# Changing a nanobody against a polymerase nucleotidyl transferase domain

The target is a polymerase nucleotidyl transferase domain-containing protein from the Bacteroidota/Chlorobiota group.

Target sequence: MTKTDVIDRIRAHEADLRQLGLRSLMLFGSMARGTATPASDVDFLYEFEENEATLEHFLELKALLETLLGCSVDLVSNRYASPHFRRSIRGQLERVL

Starting nanobody, numbered sequentially: EVQLVESGGGLVQAGGSLRLSCAASGFTISGSFGYWYRQAPGKEREWVAAIYSDDRTAYADSVKGRFTISRDNSKNTVYLQMNSLKPEDTAVYYCNVDDFDEFFNSTKYWGQGTQVTVSS

All structures and outcomes here are computed predictions, and none comes from an experiment.

## Round 1: F to P at position 104, K to Q at position 108

How do these two CDR3 changes affect the starting design?

Prediction: They are harmful. Binder F104 lies against target T54, L55 and F58, whereas proline makes no lasting contact and neighbouring F103 takes over the patch. Q108 removes a positive charge near target K62, but any benefit seems outweighed. The starting design stays.

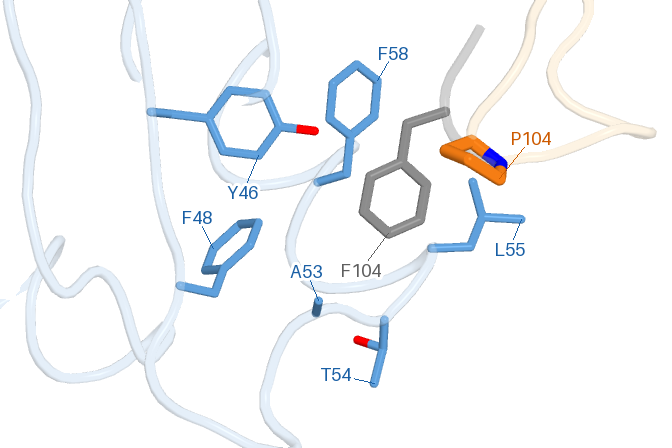
F to P at position 104 near target T54, L55 and F58, with the old side chain gray, the new one orange and target residues blue. In every panel, a dashed line is a polar contact in that particular model; the discussion ignores those that don't recur across predictions.

## Round 2: F to G at position 104

What does glycine do at this CDR3 position?

Prediction: The variant is inferior by the score. With no side chain to cover the hydrophobic patch, the binder adopts a different pose, where the G104 backbone hydrogen-bonds to target N78.

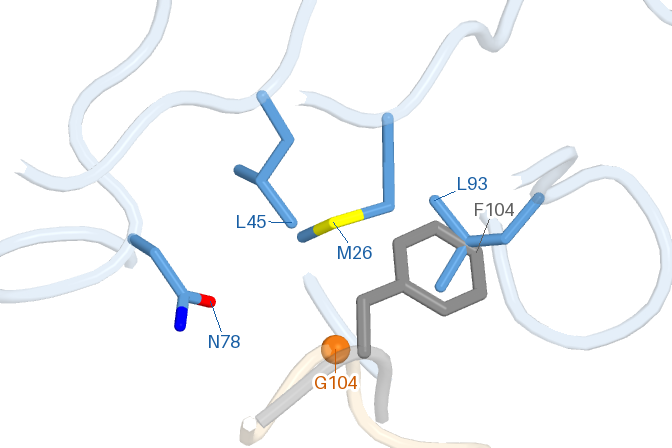
F to G at position 104, with the old binder laid onto the new pose near target L45, N78 and L93.

## Round 3: F to V at position 100

How does valine compare with phenylalanine here in CDR3?

Prediction: It is very harmful. Binder F100 rests on target F58, L59 and K62, and with valine no reliable pose emerges. Valine is also hydrophobic, but probably too short to span that surface.

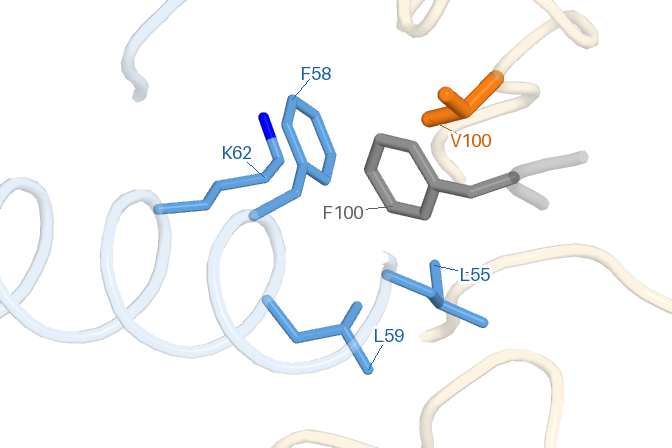
F to V at position 100, with target L55, F58, L59 and K62.

## Round 4: Y to D at position 52, R to G at position 56

What follows from this pair of CDR2 changes?

Prediction: The design is far inferior by the score and cannot be placed with confidence. Binder Y52 had touched target A63 and hydrogen-bonded to E66, while R56 formed a salt bridge with target E60. Removing both side chains and adding negative charge likely suits this acidic helix poorly.

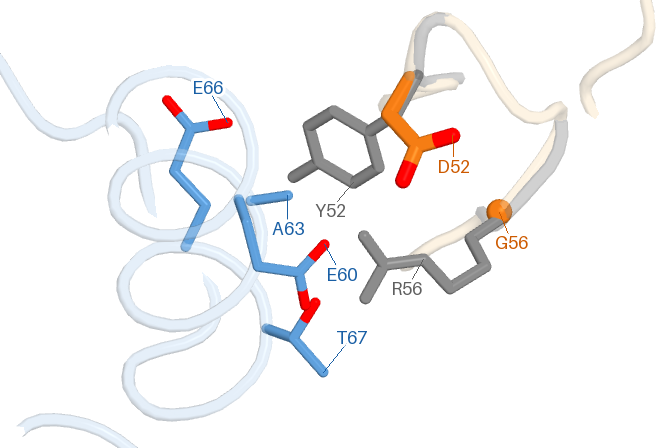
Y to D at position 52 and R to G at position 56, laid onto the earlier pose by target E60, A63, E66 and T67.

## Round 5: F to Y at position 33, A to L at position 58

How do larger side chains fare in CDR1 and CDR2?

Prediction: Together they do great harm, leaving no dependable pose. Binder F33 had nestled against target L59 and K62, and binder A58 against target T67. The added hydroxyl or the bulkier leucine may crowd the interface.

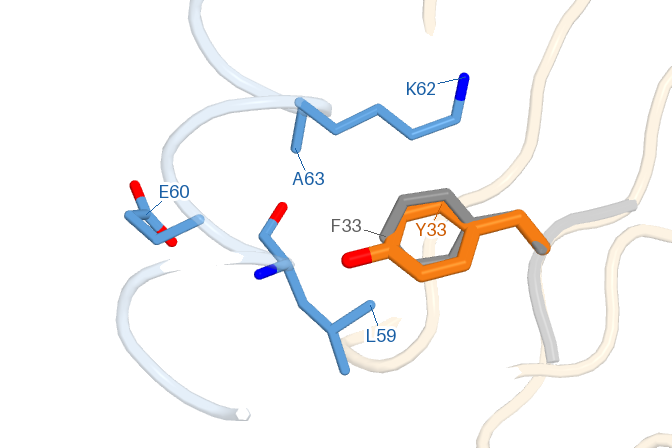
F to Y at position 33, laid onto the earlier pose by target L59, E60, K62 and A63.

## Round 6: S to P at position 53, F to Y at position 104

What comes of proline in CDR2 with tyrosine in CDR3?

Prediction: The pair is harmful. Binder P53 presses on target L59, which serine only grazed, but Y104 keeps just F58 of its former partners. The pose shifts: binder F33 reaches target F58 as F100 leaves it, and framework E44 loses target T37 and A39. The new contacts apparently do not repay the losses.

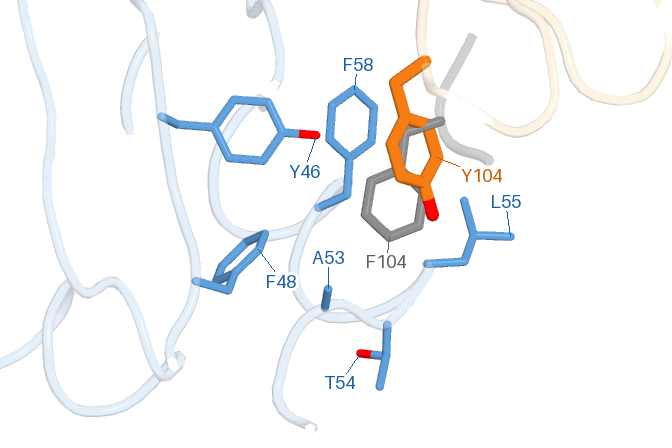
F to Y at position 104, with target T54, L55 and F58.

## Round 7: Y to H at position 35

What is the effect of histidine at this CDR1 position?

Prediction: The score marks it as far inferior. Binder Y35 leans on target E66 and hydrogen-bonds to it, while the histidine variant has no trustworthy pose. The old contacts alone do not establish why the drop is so large.

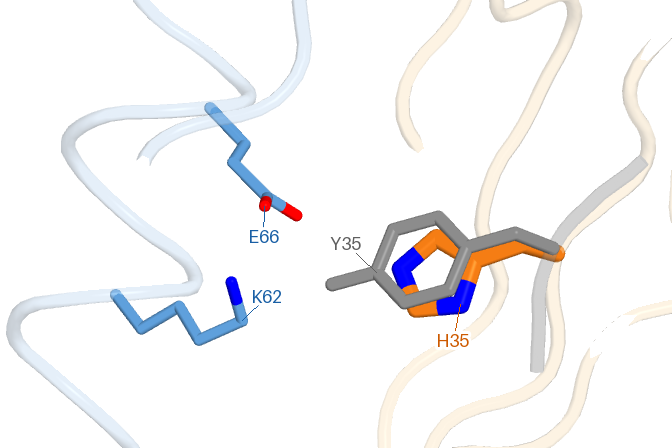
Y to H at position 35, with target K62 and E66.

## Round 8: F to Y at position 100, F to L at position 104

What happens when both of these CDR3 phenylalanines change?

Prediction: The result is very harmful, and the binder's placement becomes uncertain. The original rings cover the target surface around L55, F58 and L59. A more polar ring and a smaller side chain may fit it less well, though their effects cannot be separated.

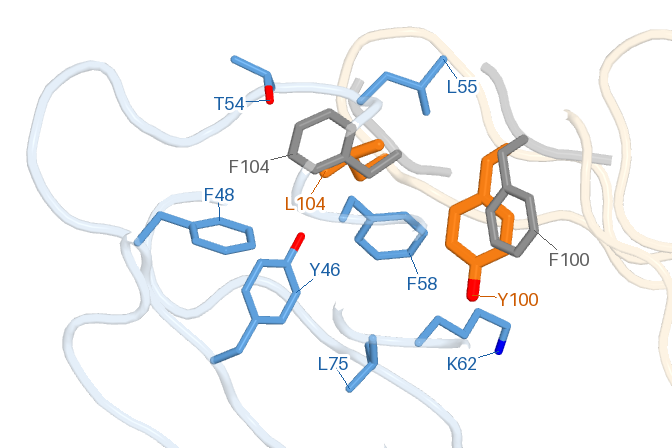
F to Y at position 100 and F to L at position 104, with target T54, L55, F58 and K62.

## Round 9: S to T at position 53, D to K at position 54

How does CDR2 respond to threonine and lysine?

Prediction: The pair is helpful. Binder D54 sat near the like charge of target E60, whereas K54 forms a salt bridge with target E56. T53 only brushes target L59, as serine did, so the charge reversal is the likelier cause. Although binder E44 loses its hydrogen bond to target T37, both changes carry forward into the best design so far.

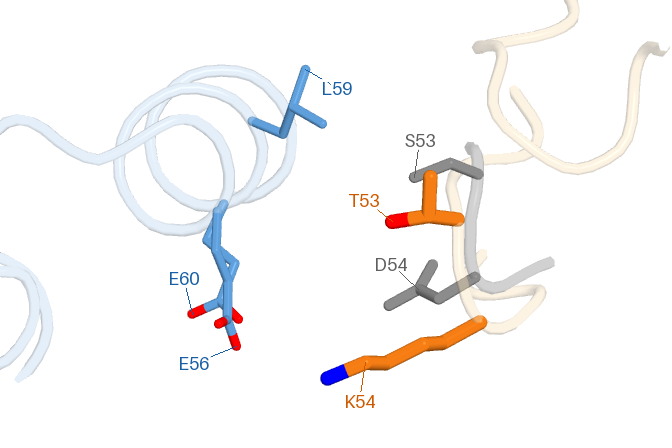
D to K at position 54 and S to T at position 53, with target E56, L59 and E60.

## Round 10: F to L at position 33, Y to F at position 35

How do these CDR1 changes compare with the best design so far?

Prediction: They are far inferior by the score. Binder L33 keeps target K62 but loses L59. F35 lacks the hydroxyl that bonded to target E66 and hardly touches it, and binder Y52 stops packing there too. The hold on this helix seems to loosen.

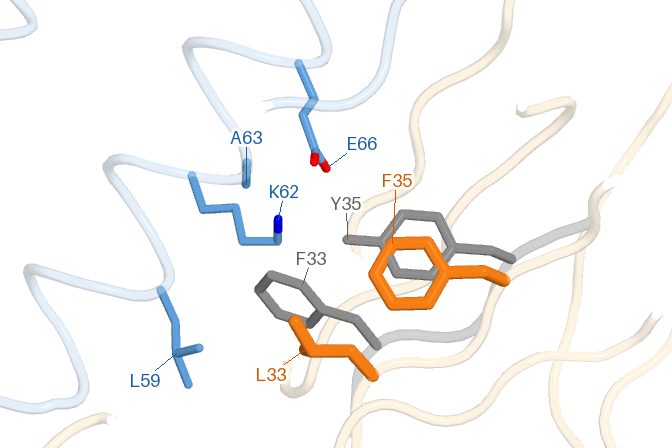
F to L at position 33 and Y to F at position 35, with target L59, K62, A63 and E66.

## Round 11: E to D at position 102, F to K at position 104

What do aspartate and lysine bring to CDR3?

Prediction: The combination is very harmful. Binder D102 skims target L55, where glutamate had no stable contact. K104 abandons target A53, T54, L55 and F58 for Y80, and binder F103 partly fills in. A charged side chain probably suits that largely nonpolar patch badly.

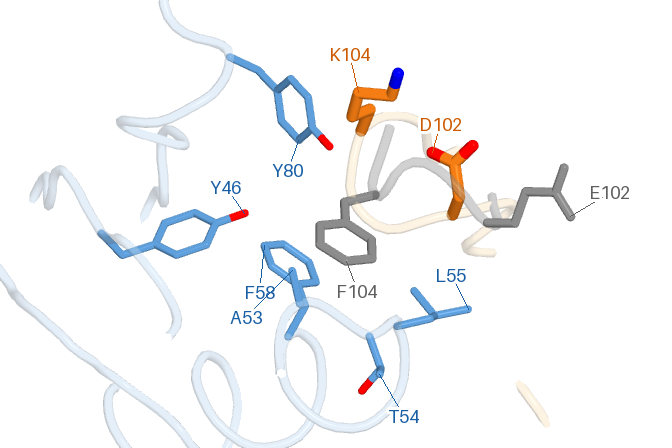
F to K at position 104 and E to D at position 102, with target A53, T54, L55, F58 and Y80.

## Round 12: D to E at position 98

What does a longer acidic side chain do here in CDR3?

Prediction: It is superior by the score. Binder D98 scarcely reaches target K62, but E98 forms a salt bridge with it, presumably thanks to the extra methylene. The bridge from binder R56 to target E60 also reappears. E98 joins the best design so far.

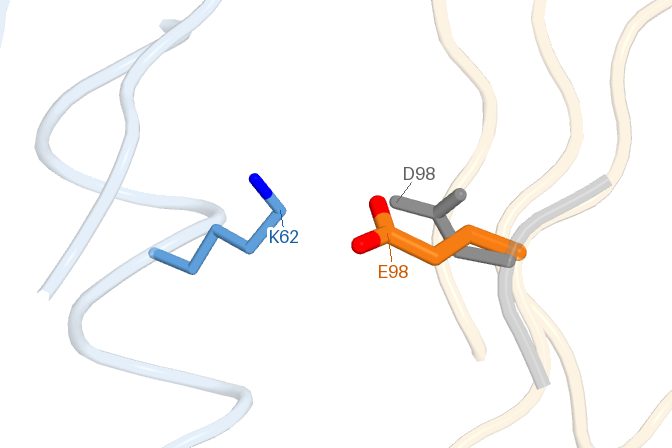
D to E at position 98, with target K62.

## Round 13: F to L at position 33, A to S at position 50

How does leucine in CDR1 fare alongside serine in CDR2?

Prediction: Considerable harm results. Binder L33 still meets target L59 and K62, and S50, like alanine, only grazes target E66. However, binder Y35 loses E66, and R56 trades its bridge to target E60 for contact with A63. The damage may therefore be indirect.

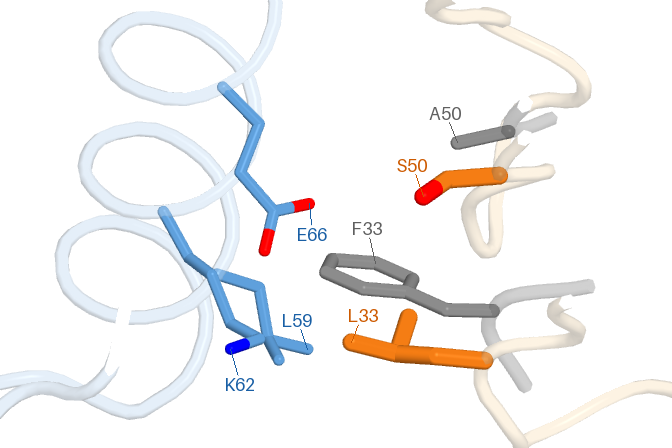
F to L at position 33 and A to S at position 50, with target L59, K62 and E66.

## Round 14: R to W at position 56, F to P at position 100

What follows from tryptophan in CDR2 and proline in CDR3?

Prediction: The variant is far inferior by the score, with no convincing pose. Tryptophan cannot replace the salt bridge to target E60, and proline lacks the broad ring that covered target F58, L59 and K62. Either loss could be responsible.

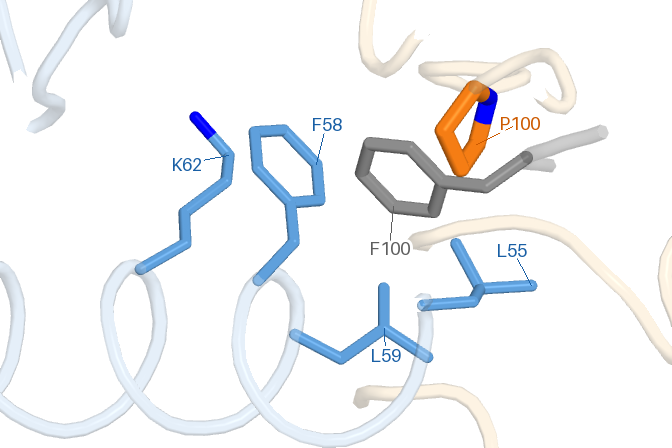
F to P at position 100, with target L55, F58, L59 and K62.

## Round 15: Y to T at position 35, Y to D at position 59

What happens when these CDR1 and CDR2 tyrosines are replaced?

Prediction: The pair is harmless, scoring about level, and the best design so far stays. Binder T35 gives up target E66, while D59 remains at the fringe of target G70. The hydrogen bond from Y35 thus appears dispensable here, and the contacts do not explain why histidine fared so differently in the earlier design.

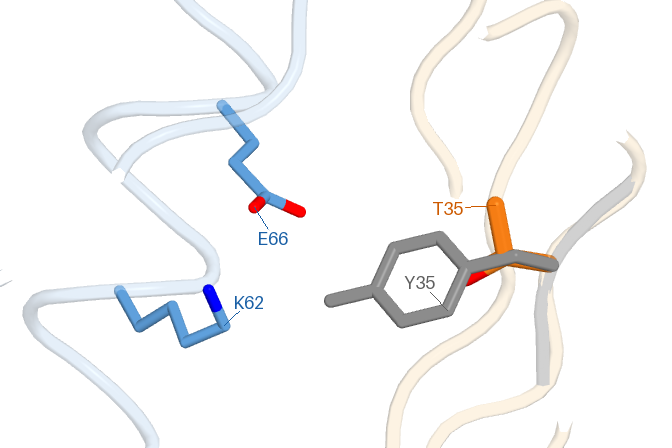
Y to T at position 35, with target K62 and E66.

## Round 16: F to M at position 33, F to Y at position 100

How do methionine in CDR1 and tyrosine in CDR3 perform?

Prediction: They are harmful. Binder M33 retains target L59 and K62, and Y100 retains target F58, L59 and K62. With the partners unchanged, the contacts offer no explanation for the decline.

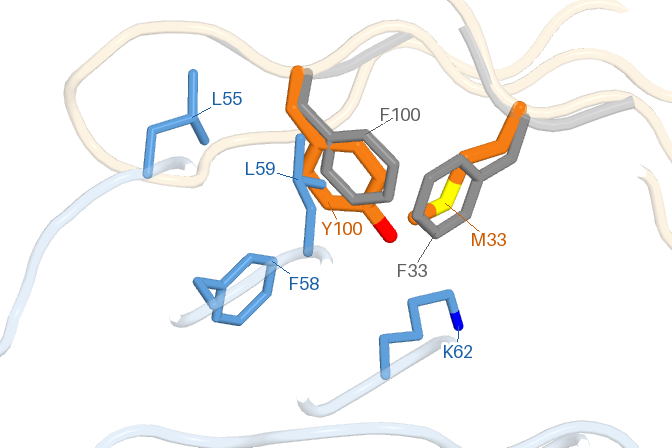
F to Y at position 100 and F to M at position 33, with target L55, F58, L59 and K62.

## The final design

The best design overall comes from round 12 and is far superior to the start by the score. It carries S to T at position 53, D to K at position 54 and D to E at position 98. In its confidently predicted interface, binder K54 bridges to both E56 and E60 of the target.

Final sequence: EVQLVESGGGLVQAGGSLRLSCAASGFTISGSFGYWYRQAPGKEREWVAAIYTKDRTAYADSVKGRFTISRDNSKNTVYLQMNSLKPEDTAVYYCNVEDFDEFFNSTKYWGQGTQVTVSS

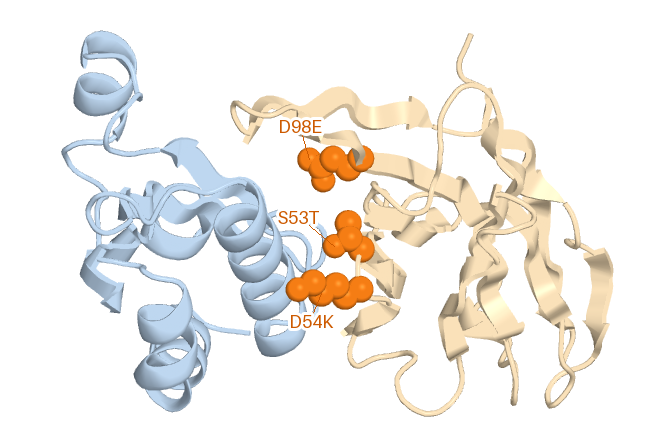
The final complex, with the target pale blue, the binder pale orange and the changed side chains as orange spheres.

## What does this target want from a binder?

The predictions favor charges matched to the target helix: positive K54 and R56 facing target E56 and E60, and a glutamate at binder position 98 long enough to reach target K62.

They also favor phenylalanine at binder positions 33, 100 and 104, covering the target surface around L55, F58 and L59. Every variant replacing one of these scores lower, although only positions 100 and 104 were changed alone.

Binder Y52 and Y35 hydrogen-bond to target E66, though Y35 can be spared in at least one combination. Small A58 fits against target T67, and framework E44 and W47, never varied, meet target loops at T37, A39 and G70 to S72.

The predictions argue against acidic side chains facing the target's glutamates, histidine at binder position 35, and smaller, more polar or charged replacements for the three phenylalanines.